Biochemist: A lone tryptophan sits among several arginines at this site on a rhodanese-like domain-containing protein from Rhodobacterales.

The target sequence is MPFQKVTRRVVVLSLAGFAATPLMAETTAELIAQKKLSVEDAHDLALEGAITLVDIRRPDEWALTGVGVGAKPLDMRRKDFVAQLDGLVGGDRSQPIAVMCARGVRSKWLSRQLEIAGFTQIIDVPEGMLGSRAGPGWLRTGLPVVK

The starting 77-residue minibinder is ESEEELREEEELFEDIDDDEAEDLEWMAKNFVERMFDALEERGGRGSSSRRRRAAIRRVRANAAAFLAALRRLRRRR

Predicted complex (target, then binder):
């Protein structure tokens, strides 16, 4: 087993020096700093734990399409929506949170309001579940859902 | 808010369906209450009440501006 650990450490250092430092680490930070994600990037970053991805639609919409794997369903109409959102990030409003709805309209509006409330790294997913001018969306891209 | 920002909002809403428009109008009318309740629950421990009240005022102003823009789009239909 020491070969595996040494091999993994050497491979990670090589990738970190070559891929992670100039590509993966900067790409993740650049994506988050743009405040917008494609559905593919939102899915990947949510699975990696780099963002909290939230599906802000109504429950009937979740029932129709499922919820994206890696996303947390939280209906934005709830009276306790902001408190629940705080709970997802342990009260740390500097953590990156991505919001996604059906076609990017609700999530764009909500992301502006959350920034005013002190969430400093709110990210929109403008493609949504169903697609928009930004792209085909979660479902047409073929990303997985949970029903 | 600039005319450019209002124009960008109008472009975003061009393909909005009726259910989304109703959700957004409802949220714009009611979101201040949601933000106010959450801010009272989370921010009550100390010196941030002025910042909290300022955030509530900004959310209210943005909701009013958004509602006005949404109503203009619905009148043009």
């Amino acid at each position: 087993m020491p070969f595996q650990k040494v091999t993994r450490r050497v491979v990670v250092l090589s990738l970190a020096g070559f891929a992670a430092t100039p590509l993966m680490a900067e790409t993740t930070a650049e994506l988050i700093a743009q405040k917008k994600l494609s559905v593919e990037d939102a899915h990947d970053l949510a699975l990696e734990g780099a963002i909290t991805l939230v599906d802000i639609r109504r429950p009937d919409e979740w029932a129709l399409t499922g919820v994206g794997v890696g996303a947390k369903p939280l209906d934005m109409r709830r009276k306790d929506f902001v408190a629940q959102l705080d709970g997802l990030v342990g009260g740390d409003r500097s953590q990156p949170i991505a919001v996604m709805c059906a076609r990017g309209v609700r999530s764009k509006w909500l992301s502006r309001q959350l920034e005013i409330a002190g969430f400093t790294q709110i990210i929109d997913v403008p493609e949504g579940m169903l697609g928009s001018r930004a792209g085909p969306g979660w479902l047409r891209t073929g990303l997985p859902v949970v029903k | 808010e600039s005319e450019e920002e209002l124009r960008e909002e109008e472009e975003l809403f061009e393909d909005i369906d009726d259910d989304e428009a109703e959700d957004l109008e409802w949220m714009a009318k009611n979101f201040v209450e949601r933000m106010f309740d959450a801010l009272e629950e989370r921010g009550g421990r100390g010196s941030s009440s002025r910042r909290r009240r300022a955030a509530i005022r900004r959310v209210r102003a943005n909701a009013a501006a958004f509602l006005a823009a949404l109503r203009r789009l619905r009148r043009r239909r």

Structural biologist: Every structure here, and every effect on binding, is a computer prediction rather than a measurement.

Biochemist: The starting binder has no reliable placement, so its contacts are unknown. Should I expect E1->R/E14->H/E41->S, all in its loops, to leave binding intact or change it?

Structural biologist: Leave it intact, by prediction. Removing three acids settles no pose, and the start remains our baseline, the design to beat.

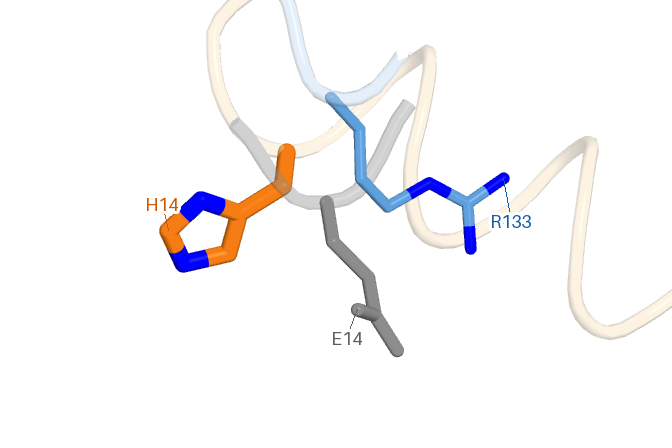
Binder E14->H is shown with target R133, with the old side chain gray, the new one orange and the target blue. These views use one predicted model apiece and draw its polar contacts as dashes; the discussion ignores those that don't recur across predictions.

Biochemist: Is E20->H/A38->T, in helix 2 and a loop, deleterious?

Structural biologist: No, it is predicted to be neutral. H20 hydrogen-bonds to target R106 and T38 rests on target V82, but these contacts bring no clear advantage, so the baseline stays.

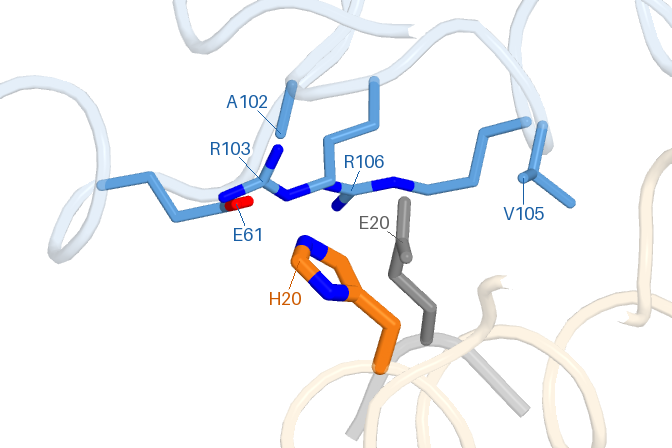
Binder E20->H is shown with target R103, V105 and R106.

Biochemist: Would E41->K/A55->I, in a loop and helix 3, disrupt binding?

Structural biologist: No, modelled binding looks undisturbed. The placement is still uncertain, and neither replacement is kept.

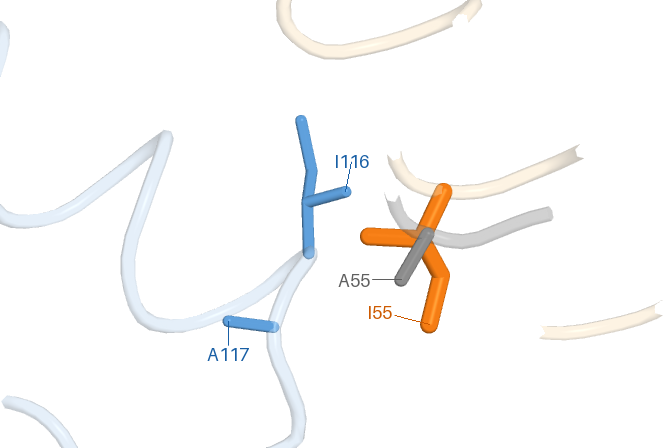
Binder A55->I is shown with target I116 and A117.

Biochemist: Is binding better after L12->A/M27->K/V59->I, one replacement in each helix?

Structural biologist: No, it is predicted to be worse, so all three are dropped. Without a dependable pose, contacts cannot say why.

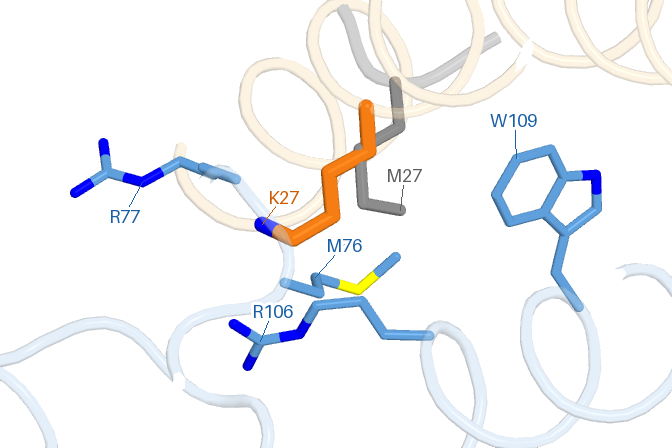
Binder M27->K is shown with target M76, R77, R106 and W109.

Biochemist: Is A28->H/G43->L/R58->E, spanning the binder's helix 2, a loop and helix 3, an upgrade or a downgrade?

Structural biologist: A predicted downgrade, again with no settled interface to explain it. The start stands.

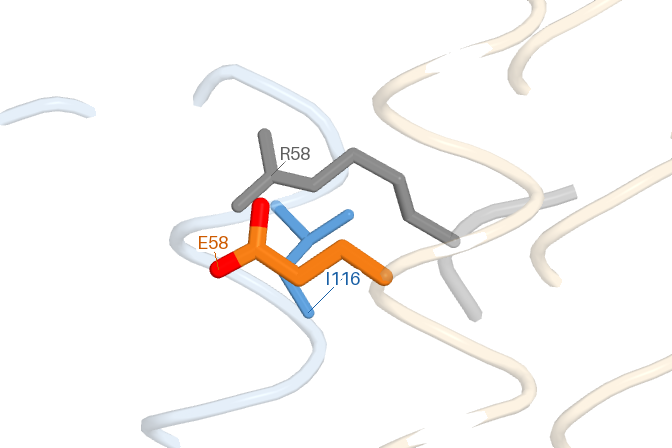
Binder R58->E is shown with target I116.

Biochemist: Is binding enhanced by F31->M alone, in helix 2?

Structural biologist: Yes, computed binding is enhanced, and this becomes the baseline. The binder now has a defined pose, with M31 against target W109 and Q113. A flexible methionine probably fits beside the tryptophan more easily than a rigid phenyl ring.

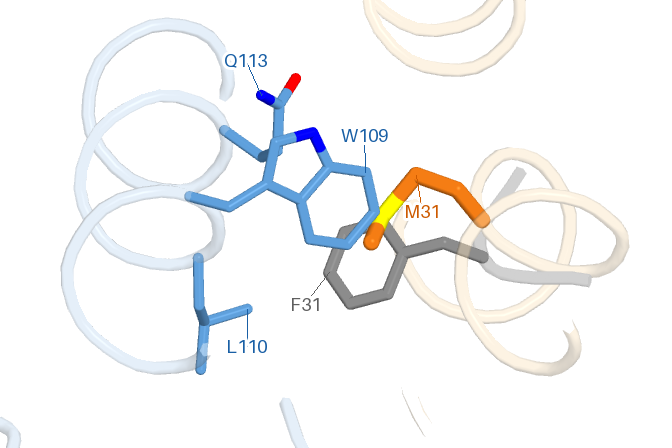
Binder F31->M is shown with target W109, L110 and Q113.

Biochemist: In helix 1, L12 rests on target V105. In helix 2, R34 hydrogen-bonds to the backbone of target R77 and R78 and lies against K79. Should I expect L12->T/R34->I to change binding?

Structural biologist: Expect a change for the better, and both carry forward. T12 keeps V105, and its hydroxyl may explain a new hydrogen bond to target K108. I34 only grazes target R78, K79 and V82, while binder M35 loses V82. The new bond could help, but neither replacement can be credited alone.

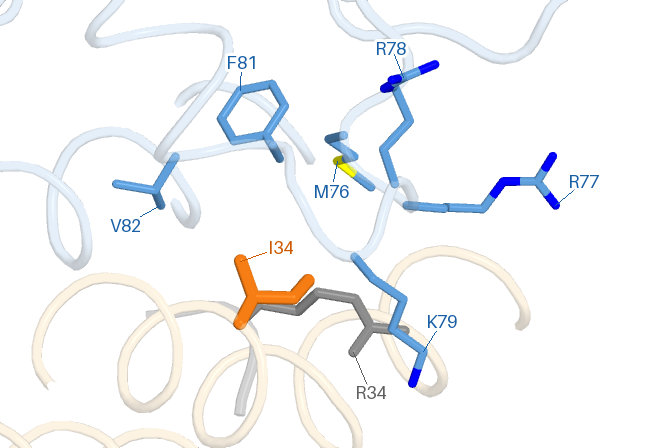
Binder R34->I is shown with target R77, R78, K79 and V82.

Biochemist: Loop residue I16 contacts target V105, and N62 in helix 3 brushes target W109, Q113 and I116. Is I16->M/N62->F deleterious?

Structural biologist: Yes, it is predicted to be, and is not kept. M16 retains V105, F62 lies against target W109, R112 and Q113, and salt bridges appear elsewhere. These added contacts do not explain the decline.

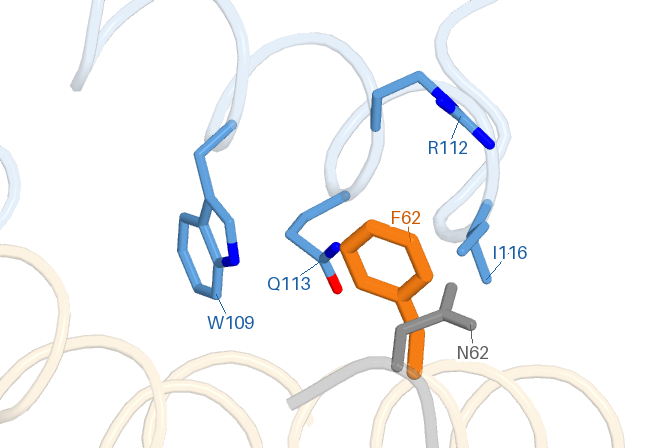
Binder N62->F is shown with target W109, R112, Q113 and I116.

Biochemist: A63, in helix 3, just reaches target W109. Would A63->S disrupt binding?

Structural biologist: No, predicted binding looks undisturbed. Serine also only skims W109, so its hydroxyl probably matters little. Binder M35 and R42 pick up target V82 and R93, respectively, but the baseline holds.

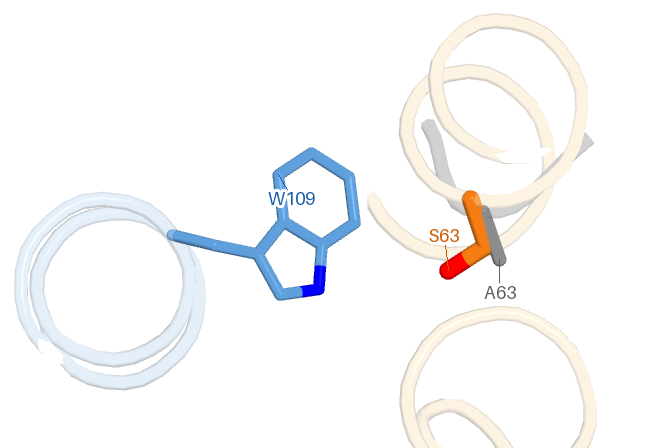
Binder A63->S is shown with target W109.

Biochemist: W26, in helix 2, lies against target R77. Is binding better after W26->Q?

Structural biologist: No, modelled binding is worse, so tryptophan stays. Q26 still meets R77, but despite gains elsewhere, binder L24 loses target V105, and binder M35 loses target Q113 and L114. A more hydrophobic side chain against the arginine may seat the helix better.

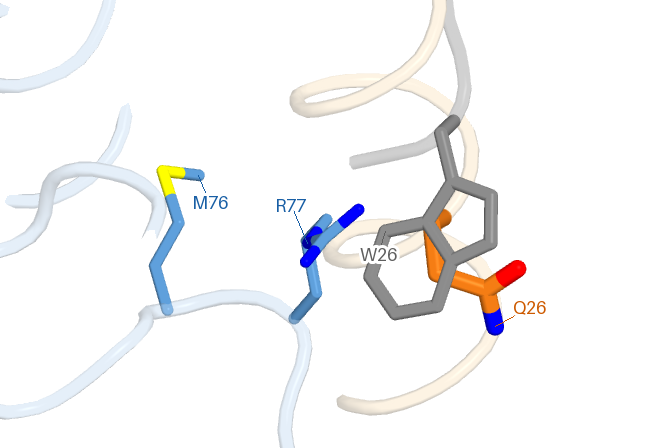
Binder W26->Q is shown with target M76 and R77.

Biochemist: E8, in helix 1, grazes target K108. Is E8->D an upgrade or a downgrade?

Structural biologist: Neither; it is a predicted sideways move and is not adopted. The shorter acid has no lasting target contact, suggesting that the original touch contributes little.

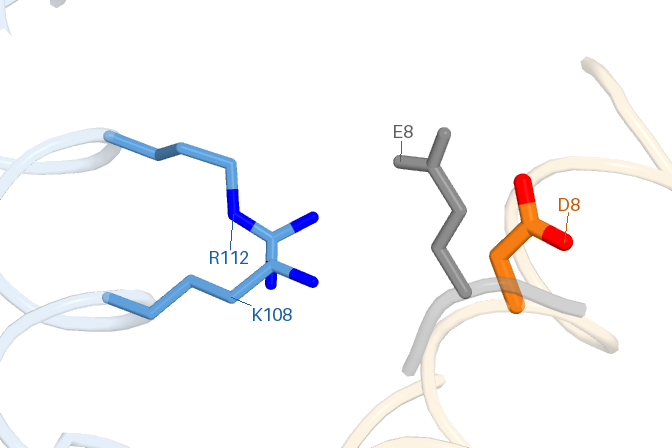
Binder E8->D is shown with target K108 and R112.

Biochemist: E20 touches target V105 and forms a salt bridge with R106, while the binder's loop residue R42 has no regular partner. Is binding enhanced by E20->A/R42->Q?

Structural biologist: No, computed binding is essentially unaltered, and the baseline stays. A20 gives up those contacts, while Q42 hydrogen-bonds to the backbone of target I116 and A117. Either loss and gain cancel, or neither matters much.

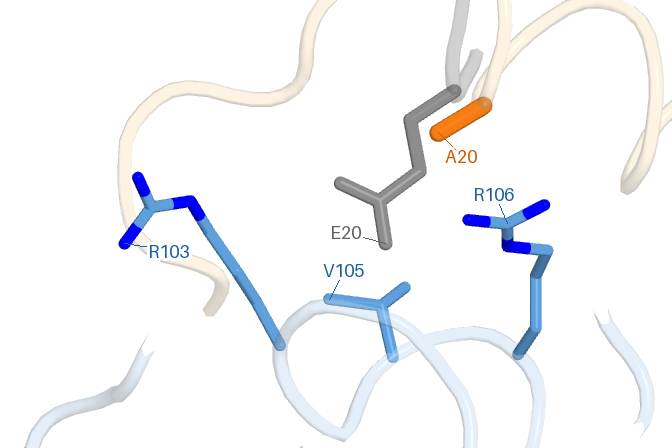
Binder E20->A is shown with target R103, V105 and R106.

Biochemist: In helix 2, D23 forms salt bridges with target R58 and R106, close to target E61, and E33 pairs with target K79. Binder R42 remains free. Should I expect D23->W/E33->Q/R42->Y to leave binding intact?

Structural biologist: Expect a large change for the worse. The variant loses any reliable pose and is discarded. Removing two acids from a basic surface, and putting a bulky ring among arginines, are plausible causes that cannot be separated here.

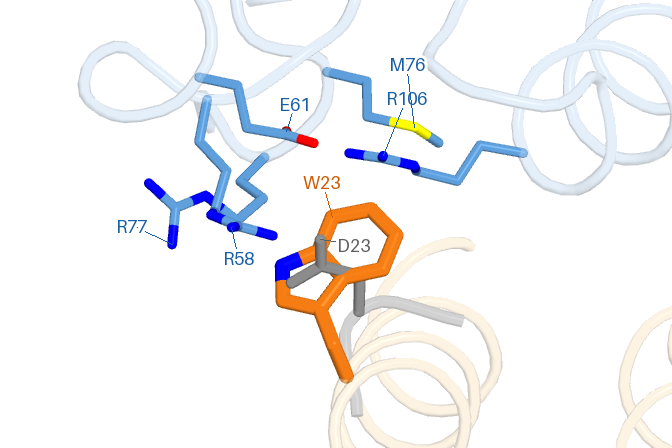
Binder D23->W is shown with target R58, E61, R77 and R106.

Biochemist: W26 rests on target R77 and V59 on target I116, while loop residue D37 has no consistent contact. Is W26->Y/D37->P/V59->L deleterious?

Structural biologist: No, it is predicted to be highly advantageous and becomes the baseline. Y26 keeps R77, P37 meets target V82, and L59 spans target Q113 and I116. Binder E20 switches its salt bridge from target R106 to R103, and binder T12 and L24 leave target V105. Added nonpolar contact from proline and leucine may contribute, though the credit belongs to the set.

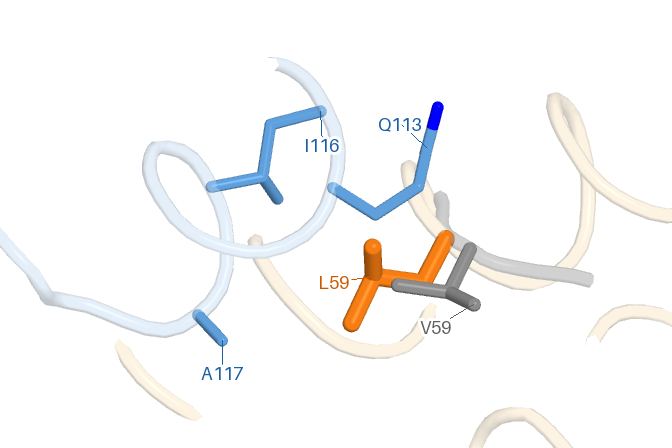
Binder V59->L is shown with target Q113, I116 and A117.

Biochemist: I16 sits on target V105, and E20 now pairs with target R103 while leaning on R106. Would I16->V/E20->D disrupt binding?

Structural biologist: Yes, predicted binding suffers, so neither is kept. V16 retains V105, and D20 pairs with R106 instead. Binder D19 loses its salt bridge to target R58, and binder M27 loses target L110. The shorter side chains may shift helix 2.

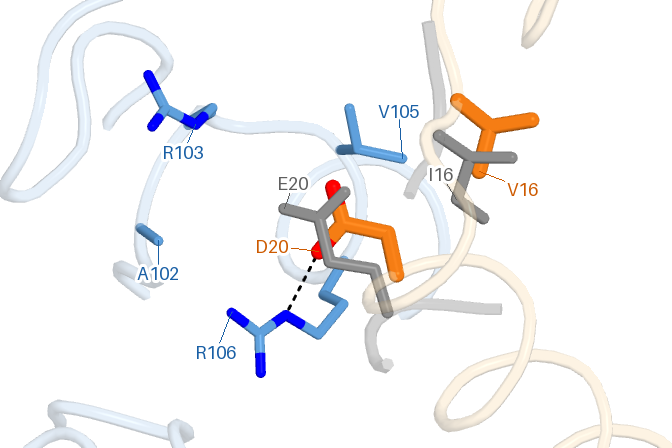
Binder I16->V/E20->D is shown with target R103, V105 and R106.

Biochemist: Loop residue D17 pairs with target R103, Y26 lies on target R77, and A63 skims target W109. Is binding better after D17->F/Y26->L/A63->S?

Structural biologist: Not better; it is about unchanged in the prediction, so the baseline stands. F17 trades the salt bridge for packing against R103, L26 keeps R77, and S63 has no stable contact. Position 26 apparently can manage without an aromatic ring.

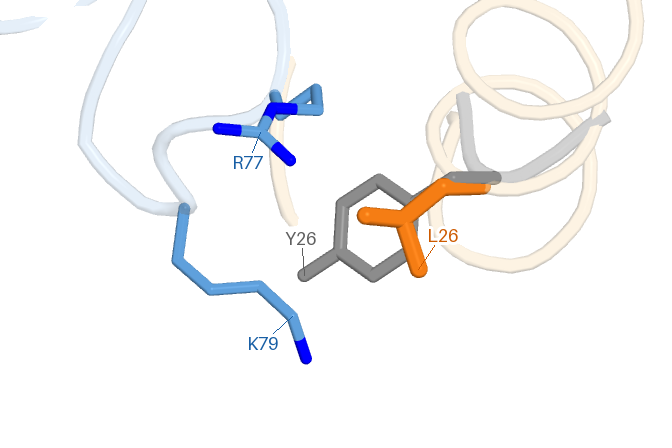
Binder Y26->L is shown with target R77 and K79.

Biochemist: N62 now hydrogen-bonds to target Q113. Is N62->Y an upgrade or a downgrade?

Structural biologist: A large predicted downgrade, and it is dropped. Y62 presses on target R112 and Q113 without that bond. Polar contacts form elsewhere, but binder M27 loses target L110, and binder A28 loses target W109. A large ring here may displace the central packing, which would also fit the phenylalanine variant.

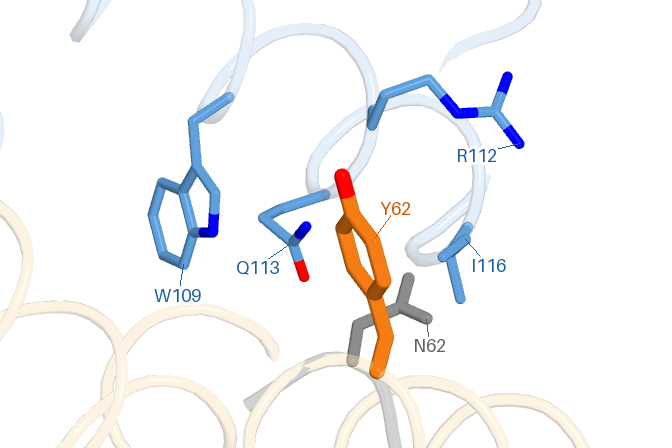
Binder N62->Y is shown with target W109, R112, Q113 and I116.

Biochemist: Which design is best overall?

Structural biologist: The one carrying L12->T/W26->Y/F31->M/R34->I/D37->P/V59->L. Its interface is confidently modelled, and its predicted binding is far better than the start's.

Its sequence is ESEEELREEEETFEDIDDDEAEDLEYMAKNMVEIMFPALEERGGRGSSSRRRRAAIRRLRANAAAFLAALRRLRRRR

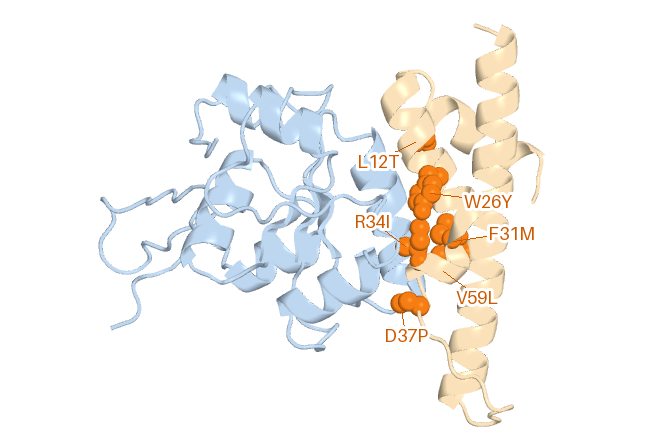
The final complex is shown with the target pale blue, the binder pale orange and the side chains that differ from the start as orange spheres.

Biochemist: What does this target want from a binder?

Structural biologist: The predictions favor a nonpolar surround for target W109, supplied by binder F13, L24, M27, A28, M31 and F66. Methionine over phenylalanine at 31 is the only gain traced to a single replacement. Binder M35, F36, P37 and L59 extend that surface over target V82, L114, I116 and A117.

They also favor acids at binder 17, 19, 20 and 23, facing target R58, R77, R103 and R106, although 17 and 20 each tolerate losing their charge in combined variants. Position 26 appears to suit an aromatic or leucine against target R77, position 12 accepts threonine beside target K108, and position 62 suits a small polar asparagine beside target Q113.

They argue against glutamine at 26, aromatic rings at 62, shortening 16 and 20 together and, more tentatively, removing the acids at 23 and 33. Extra contacts alone do not guarantee better predicted binding.